Engineer: An exposed tryptophan sits on a strand in the middle of this site on endoglucanase E-4, from Actinomycetes. The binder has 80 residues.

The target is: MSTSISAWRTGLTANLTITDTGSAAVDGWALGFTLAAGQTISSGWNATYSPASGSVTARNAGYHAAIPVNGSVTIGFQAGHTGNTAAPTGFTLNGNACGE

The starting minibinder is: QFFFDFSGLPMDSEDAALLADMITIYNQIAEDPELMRRFSSLRRELRRLFRRMYRALKRGSPSEELRRAIREFVERFRAQ

Predicted complex (target, then binder):
Amino acid sequence: MSTSISAWRTGLTANLTITDTGSAAVDGWALGFTLAAGQTISSGWNATYSPASGSVTARNAGYHAAIPVNGSVTIGFQAGHTGNTAAPTGFTLNGNACGE
Amino acid sequence: QFFFDFSGLPMDSEDAALLADMITIYNQIAEDPELMRRFSSLRRELRRLFRRMYRALKRGSPSEELRRAIREFVERFRAQ
């Protein structure tokens, strides 16, 4: 997992890159993570996000449900914030803990 | 605020980064009346780039010419 965040006074954009570093392709991924307090997702790309705050699940959009070995998928969102622009934490891929 | 809906439009990691940069710059300009006044022509150019990007993603992917135009725009804004 890698994360890129850019922020302004009331909002931020984030891109999250999921890389399969394992020995088998991933088929049908769902990414779990915890948003920093005060952040609320307003829109996204390459995934659907629910709920919009707290413990969030990003689900694949079908067209990129498979990640080959050493392949990656980048997903992203725009969120509002109230002062905390920290990156998401607690990443899981299909329920399995992954690197931040 | 603009309302191009990029959900469901496939994009690779480079295009996602470009999109995030455009959204960030758009909002940085929008939140400050002095930047709005100073960068009005850049804001119009940025809206045009959003429209081109949206149309390109609906057809498949942006051309390299469009990607270059977006990168050059981001560089010009950041050099200010």

Analyst: Every structure and binding outcome here is a computational estimate, and none has been measured. That tryptophan is the target's Trp45. The binder's first helix runs past it toward target Trp8, while the preceding loop lies by target Tyr63.

Engineer: Each variant puts substitutions into the incumbent, the best binder so far. What do G8L and N27D do?

Analyst: Loop Gly8 grazes target Tyr63, and helical Asn27 rests on target Trp8. The modelled interface deteriorates. Asp27 adds a hydrogen bond to target Gln78, but binder Glu31 loses hold of target Arg9, which may outweigh the gains.

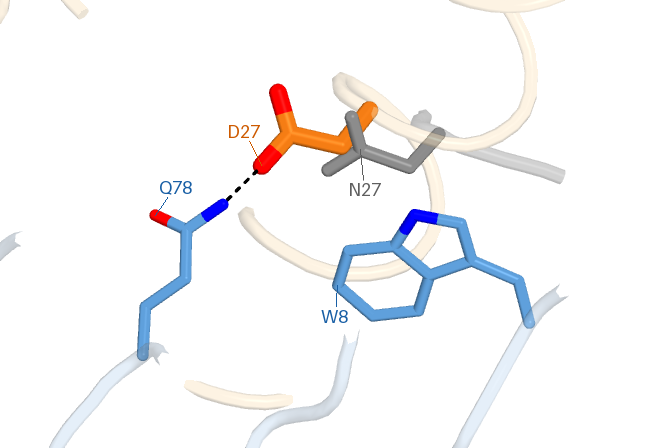
N27D beside target Trp8 and Gln78, with the old side chain gray, the new one orange and target residues blue. Here and below, any dashes link polar atoms that lie close in one sampled model; the discussion ignores those that don't recur across predictions.

Engineer: And P10V, where the loop proline lies against target Tyr63?

Analyst: Predicted binding is essentially unchanged, so the incumbent stays. Valine keeps that contact and reaches target His64, without evident benefit.

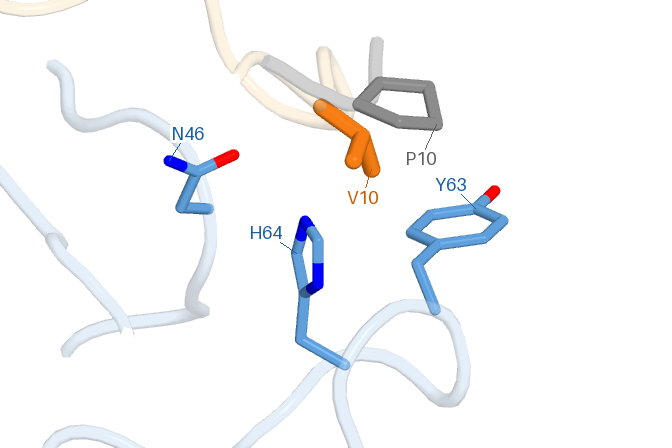
P10V with target Asn46, Tyr63 and His64.

Engineer: Binder Thr24 touches target Ser6 and Trp8 and hydrogen-bonds to target Thr13. What about T24D?

Analyst: That variant is less likely to bind, by the model. Aspartate retains only the Ser6 contact, probably because a carboxylate cannot replace threonine's hydroxyl and methyl pair.

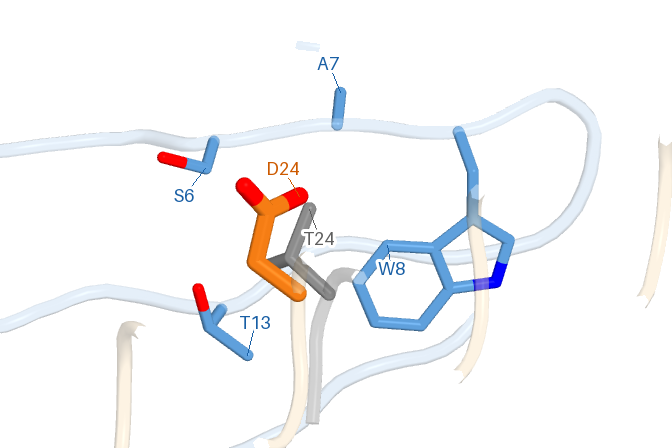
T24D with target Ser6, Ala7, Trp8 and Thr13.

Engineer: How about P10Y with M11R?

Analyst: Pro10 meets target Tyr63, while Met11 covers target Trp45 and bonds through its backbone to target Asn46. The modelled interface deteriorates sharply. Tyr10 moves onto Trp45, and Arg11 only skims the target. Losing methionine's packing may matter, though this pair cannot separate the causes.

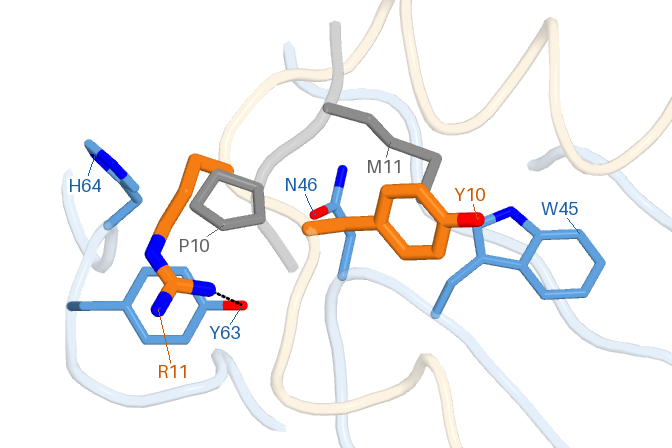
P10Y and M11R with target Trp45, Asn46, Tyr63 and His64.

Engineer: What happens with F6V and A16D?

Analyst: Loop Phe6 brushes target Gly44 and Trp45, and the backbone of helical Ala16 bonds to target Asn15. The pair is predicted to destabilize the complex greatly. The binder cannot be placed reliably, so new contacts are unknown; burying a charge is one possible cause.

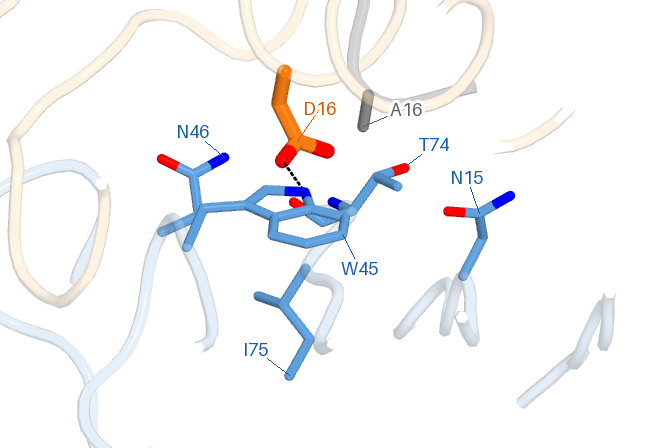
A16D with target Asn15, Trp45, Asn46, Thr74 and Ile75.

Engineer: And A16V alone, at that same alanine by target Asn15?

Analyst: The modelled interface improves, making this the incumbent. Valine nestles against target Trp45, Asn46, Thr74 and Ile75, and binder Ser13 gains a hydrogen bond to Thr74. The extra methyl groups likely fill space that alanine leaves empty.

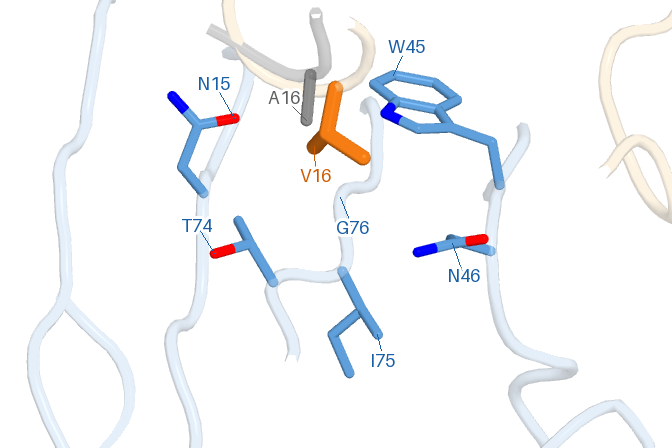
A16V with target Asn15, Trp45, Asn46, Thr74, Ile75 and Gly76.

Engineer: What of N27R with E31K, further along the helix?

Analyst: Both original residues lean on target Trp8, and Glu31 also contacts target Arg9 and bonds to its backbone. By the model, binding becomes far less likely. Arg27 keeps Trp8 and bonds to target Gln78, but Lys31 loses Arg9. Plausibly, lysine cannot replace a hydrogen-bond acceptor, and positive charge is unwelcome near arginine.

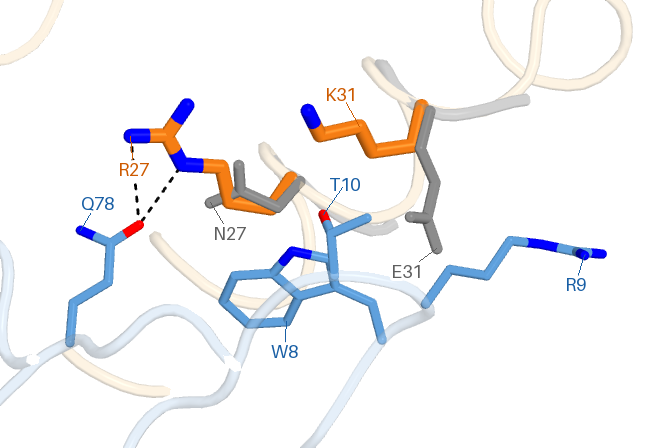
E31K and N27R with target Trp8, Arg9, Thr10 and Gln78.

Engineer: Binder Leu19 sits on target Trp45, and binder Asn27 on target Trp8. How do L19Y and N27L fare?

Analyst: The modelled interface holds about level, and neither is kept. Both tryptophans stay contacted and Leu27 reaches target Gln78, but binder Ile23 slips off Trp45. Gains and losses may cancel.

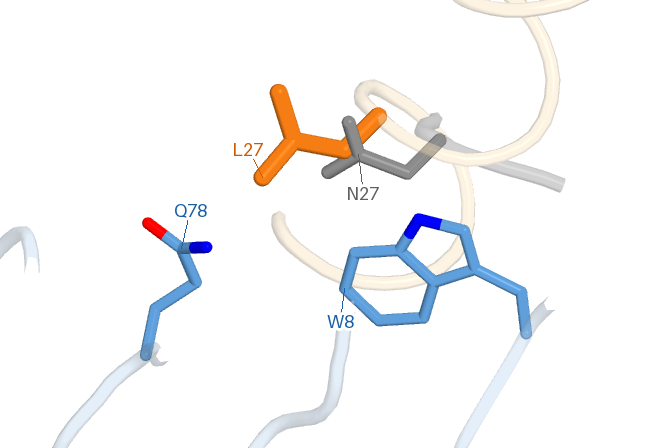
N27L with target Trp8 and Gln78.

Engineer: And L19P with I23V?

Analyst: Leu19 and Ile23 share target Trp45, and Ile23 also meets target Thr13 and Gln78. Severe destabilization is predicted, with no trustworthy bound arrangement. Proline may disrupt the helix, though the shorter valine could contribute.

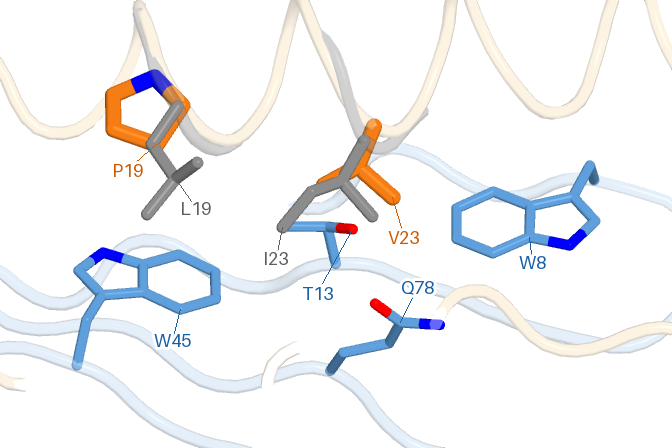
I23V and L19P with target Trp8, Thr13, Trp45 and Gln78.

Engineer: What about L19M with A20S?

Analyst: Beside Leu19 on target Trp45, Ala20 lightly touches that ring and target Thr13 and Asn15. This variant is less likely to bind, by the model. Met19 keeps Trp45 and Ser20 bonds to Asn15, but binder Ser13 loses its bond to target Thr74. The new hydroxyl may not repay the cost of shedding water.

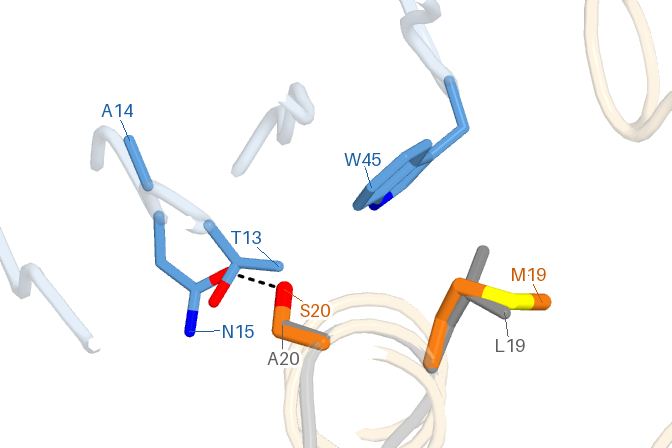
A20S and L19M with target Thr13, Ala14, Asn15 and Trp45.

Engineer: Binder Val16 lies among target Trp45, Asn46, Thr74 and Ile75. What does V16T do?

Analyst: It is predicted to destabilize the complex. Threonine preserves most of the packing and even hydrogen-bonds to Asn46 and, through its backbone, Trp45. Since the shapes are similar, this spot seems to prefer a nonpolar group.

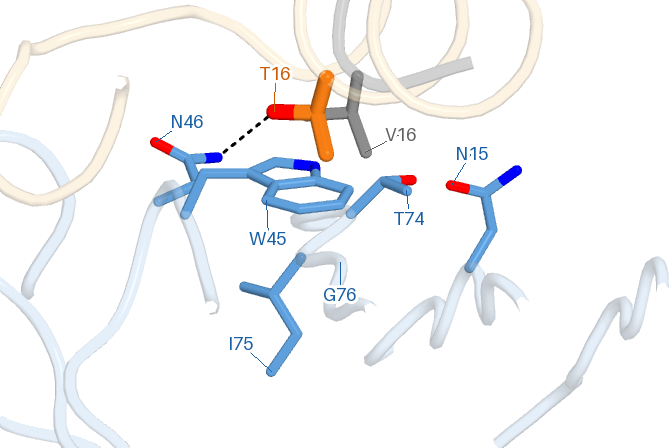
V16T with target Asn15, Trp45, Asn46, Thr74, Ile75 and Gly76.

Engineer: And L19K together with E31Y?

Analyst: Leu19 rests on target Trp45, and Glu31 engages target Trp8 and Arg9. The modelled interface deteriorates markedly. Both tryptophans remain contacted, and Tyr31 bonds to Arg9 through its own backbone. Losing the carboxylate, or placing a charge by Trp45, could be responsible.

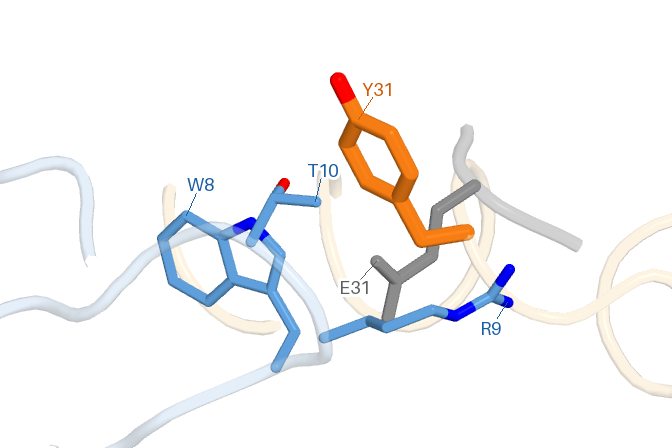
E31Y with target Trp8, Arg9 and Thr10.

Engineer: What about D12S and S13N, where the loop enters the helix?

Analyst: Asp12 has no lasting target contact, and Ser13 bonds to target Thr74. The pair is predicted to stabilize the complex and joins the incumbent. Asn13 bonds to the backbones of target Ser72 and Thr74 and to Ser72's side chain, while lying against target Val73 and Thr74. Its longer amide probably suits that strand, although Ser12, still out of contact, may also help.

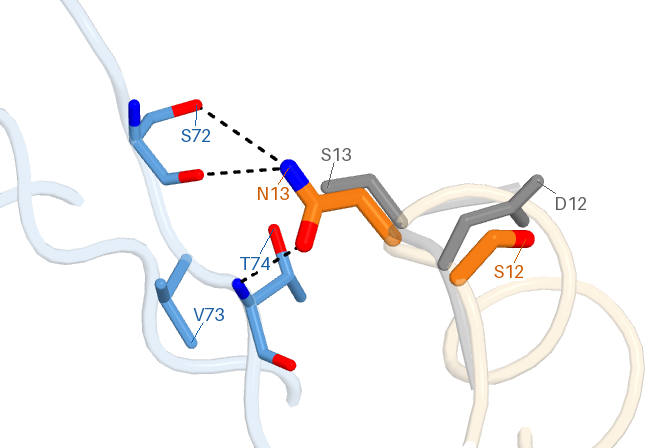
S13N and D12S with target Ser72, Val73 and Thr74.

Engineer: How do A17V and S40R compare?

Analyst: Ala17 grazes target Asn15, while Ser40, in the second helix, has no consistent target partner. Binding is more likely, by the model, so both carry forward. Val17 only brushes target Asn15 and Thr74, and Arg40 remains unengaged, so the contacts do not explain the gain.

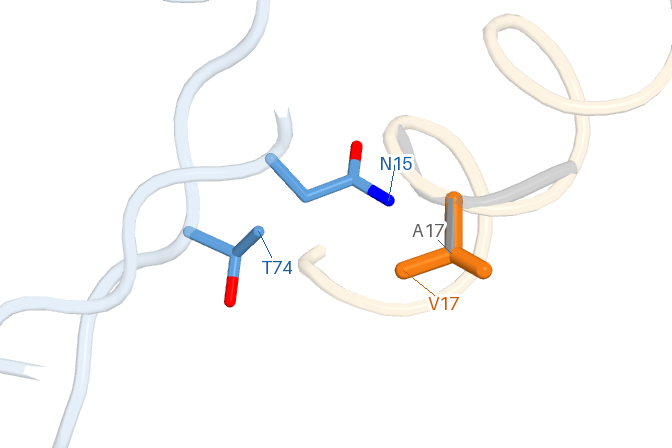
A17V with target Asn15 and Thr74.

Engineer: Binder Arg47 and Phe50, also in the second helix, make no regular target contact. What about R47K with F50M?

Analyst: The prediction hardly moves, and the incumbent stands. Neither replacement engages the target, which is probably why.

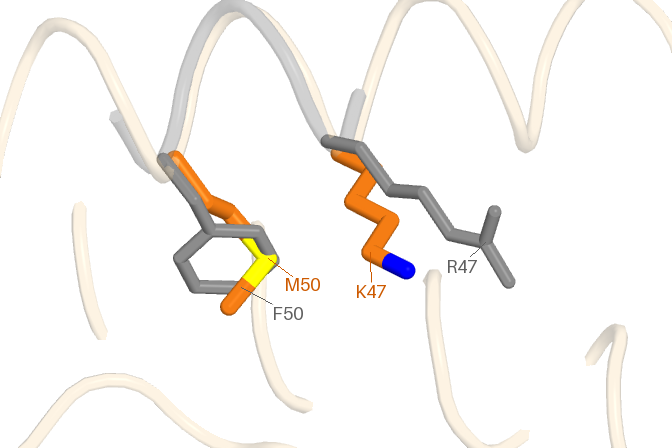
R47K and F50M, with no target residue near enough to draw.

Engineer: Binder Met11 now lies against target Trp45 and Asn46. What does M11E do?

Analyst: The variant is far less likely to bind, by the model. Glutamate leaves both for target Tyr63, binder Pro10 shifts onto Trp45, and binder Asn13 loses its bond to the side chain of target Ser72. As with arginine earlier, a charged group seems a poor replacement for methionine against the ring.

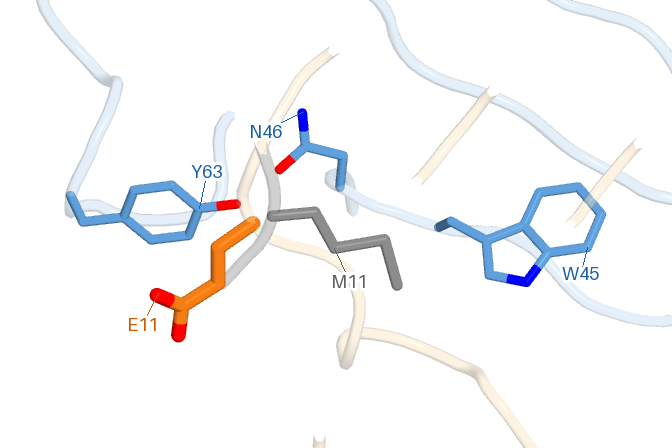
M11E with target Trp45, Asn46 and Tyr63.

Engineer: Which design is best overall?

Analyst: The one carrying D12S, S13N, A16V, A17V and S40R. Its interface is confidently predicted, and it is far more likely to bind than the start, by the model.

Its sequence is: QFFFDFSGLPMSNEDVVLLADMITIYNQIAEDPELMRRFRSLRRELRRLFRRMYRALKRGSPSEELRRAIREFVERFRAQ

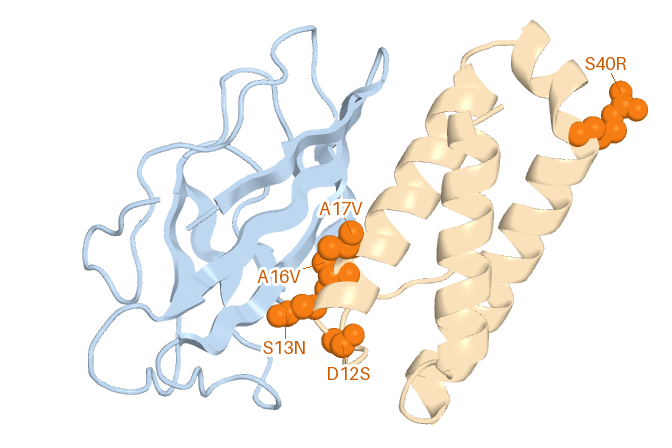
The whole final complex, with the target pale blue, the binder pale orange and side chains that differ from the start as orange spheres.

Engineer: So what does this target want from a binder?

Analyst: The predictions favor nonpolar side chains around target Trp45, supplied by binder Met11, Val16, Leu19 and Ile23, with the clearest evidence at 11 and 16. They favor hydrogen bonds on either side: binder Asn13 to the target strand from Ser72 to Thr74, binder Thr24 to target Thr13, and binder Glu31 to the backbone of target Arg9. Support for Asn13 and Glu31 comes only from paired substitutions. Binder Thr24, Asn27 and Glu31 also cover target Trp8, while proline or valine at 10 serves target Tyr63.

The predictions disfavor charge at binder position 11, polar groups at 16 and aspartate at 24. Less certainly, they disfavor proline or lysine at 19 and replacing Glu31. An added hydrogen bond does not by itself improve the modelled interface, particularly where it replaces a snug nonpolar group.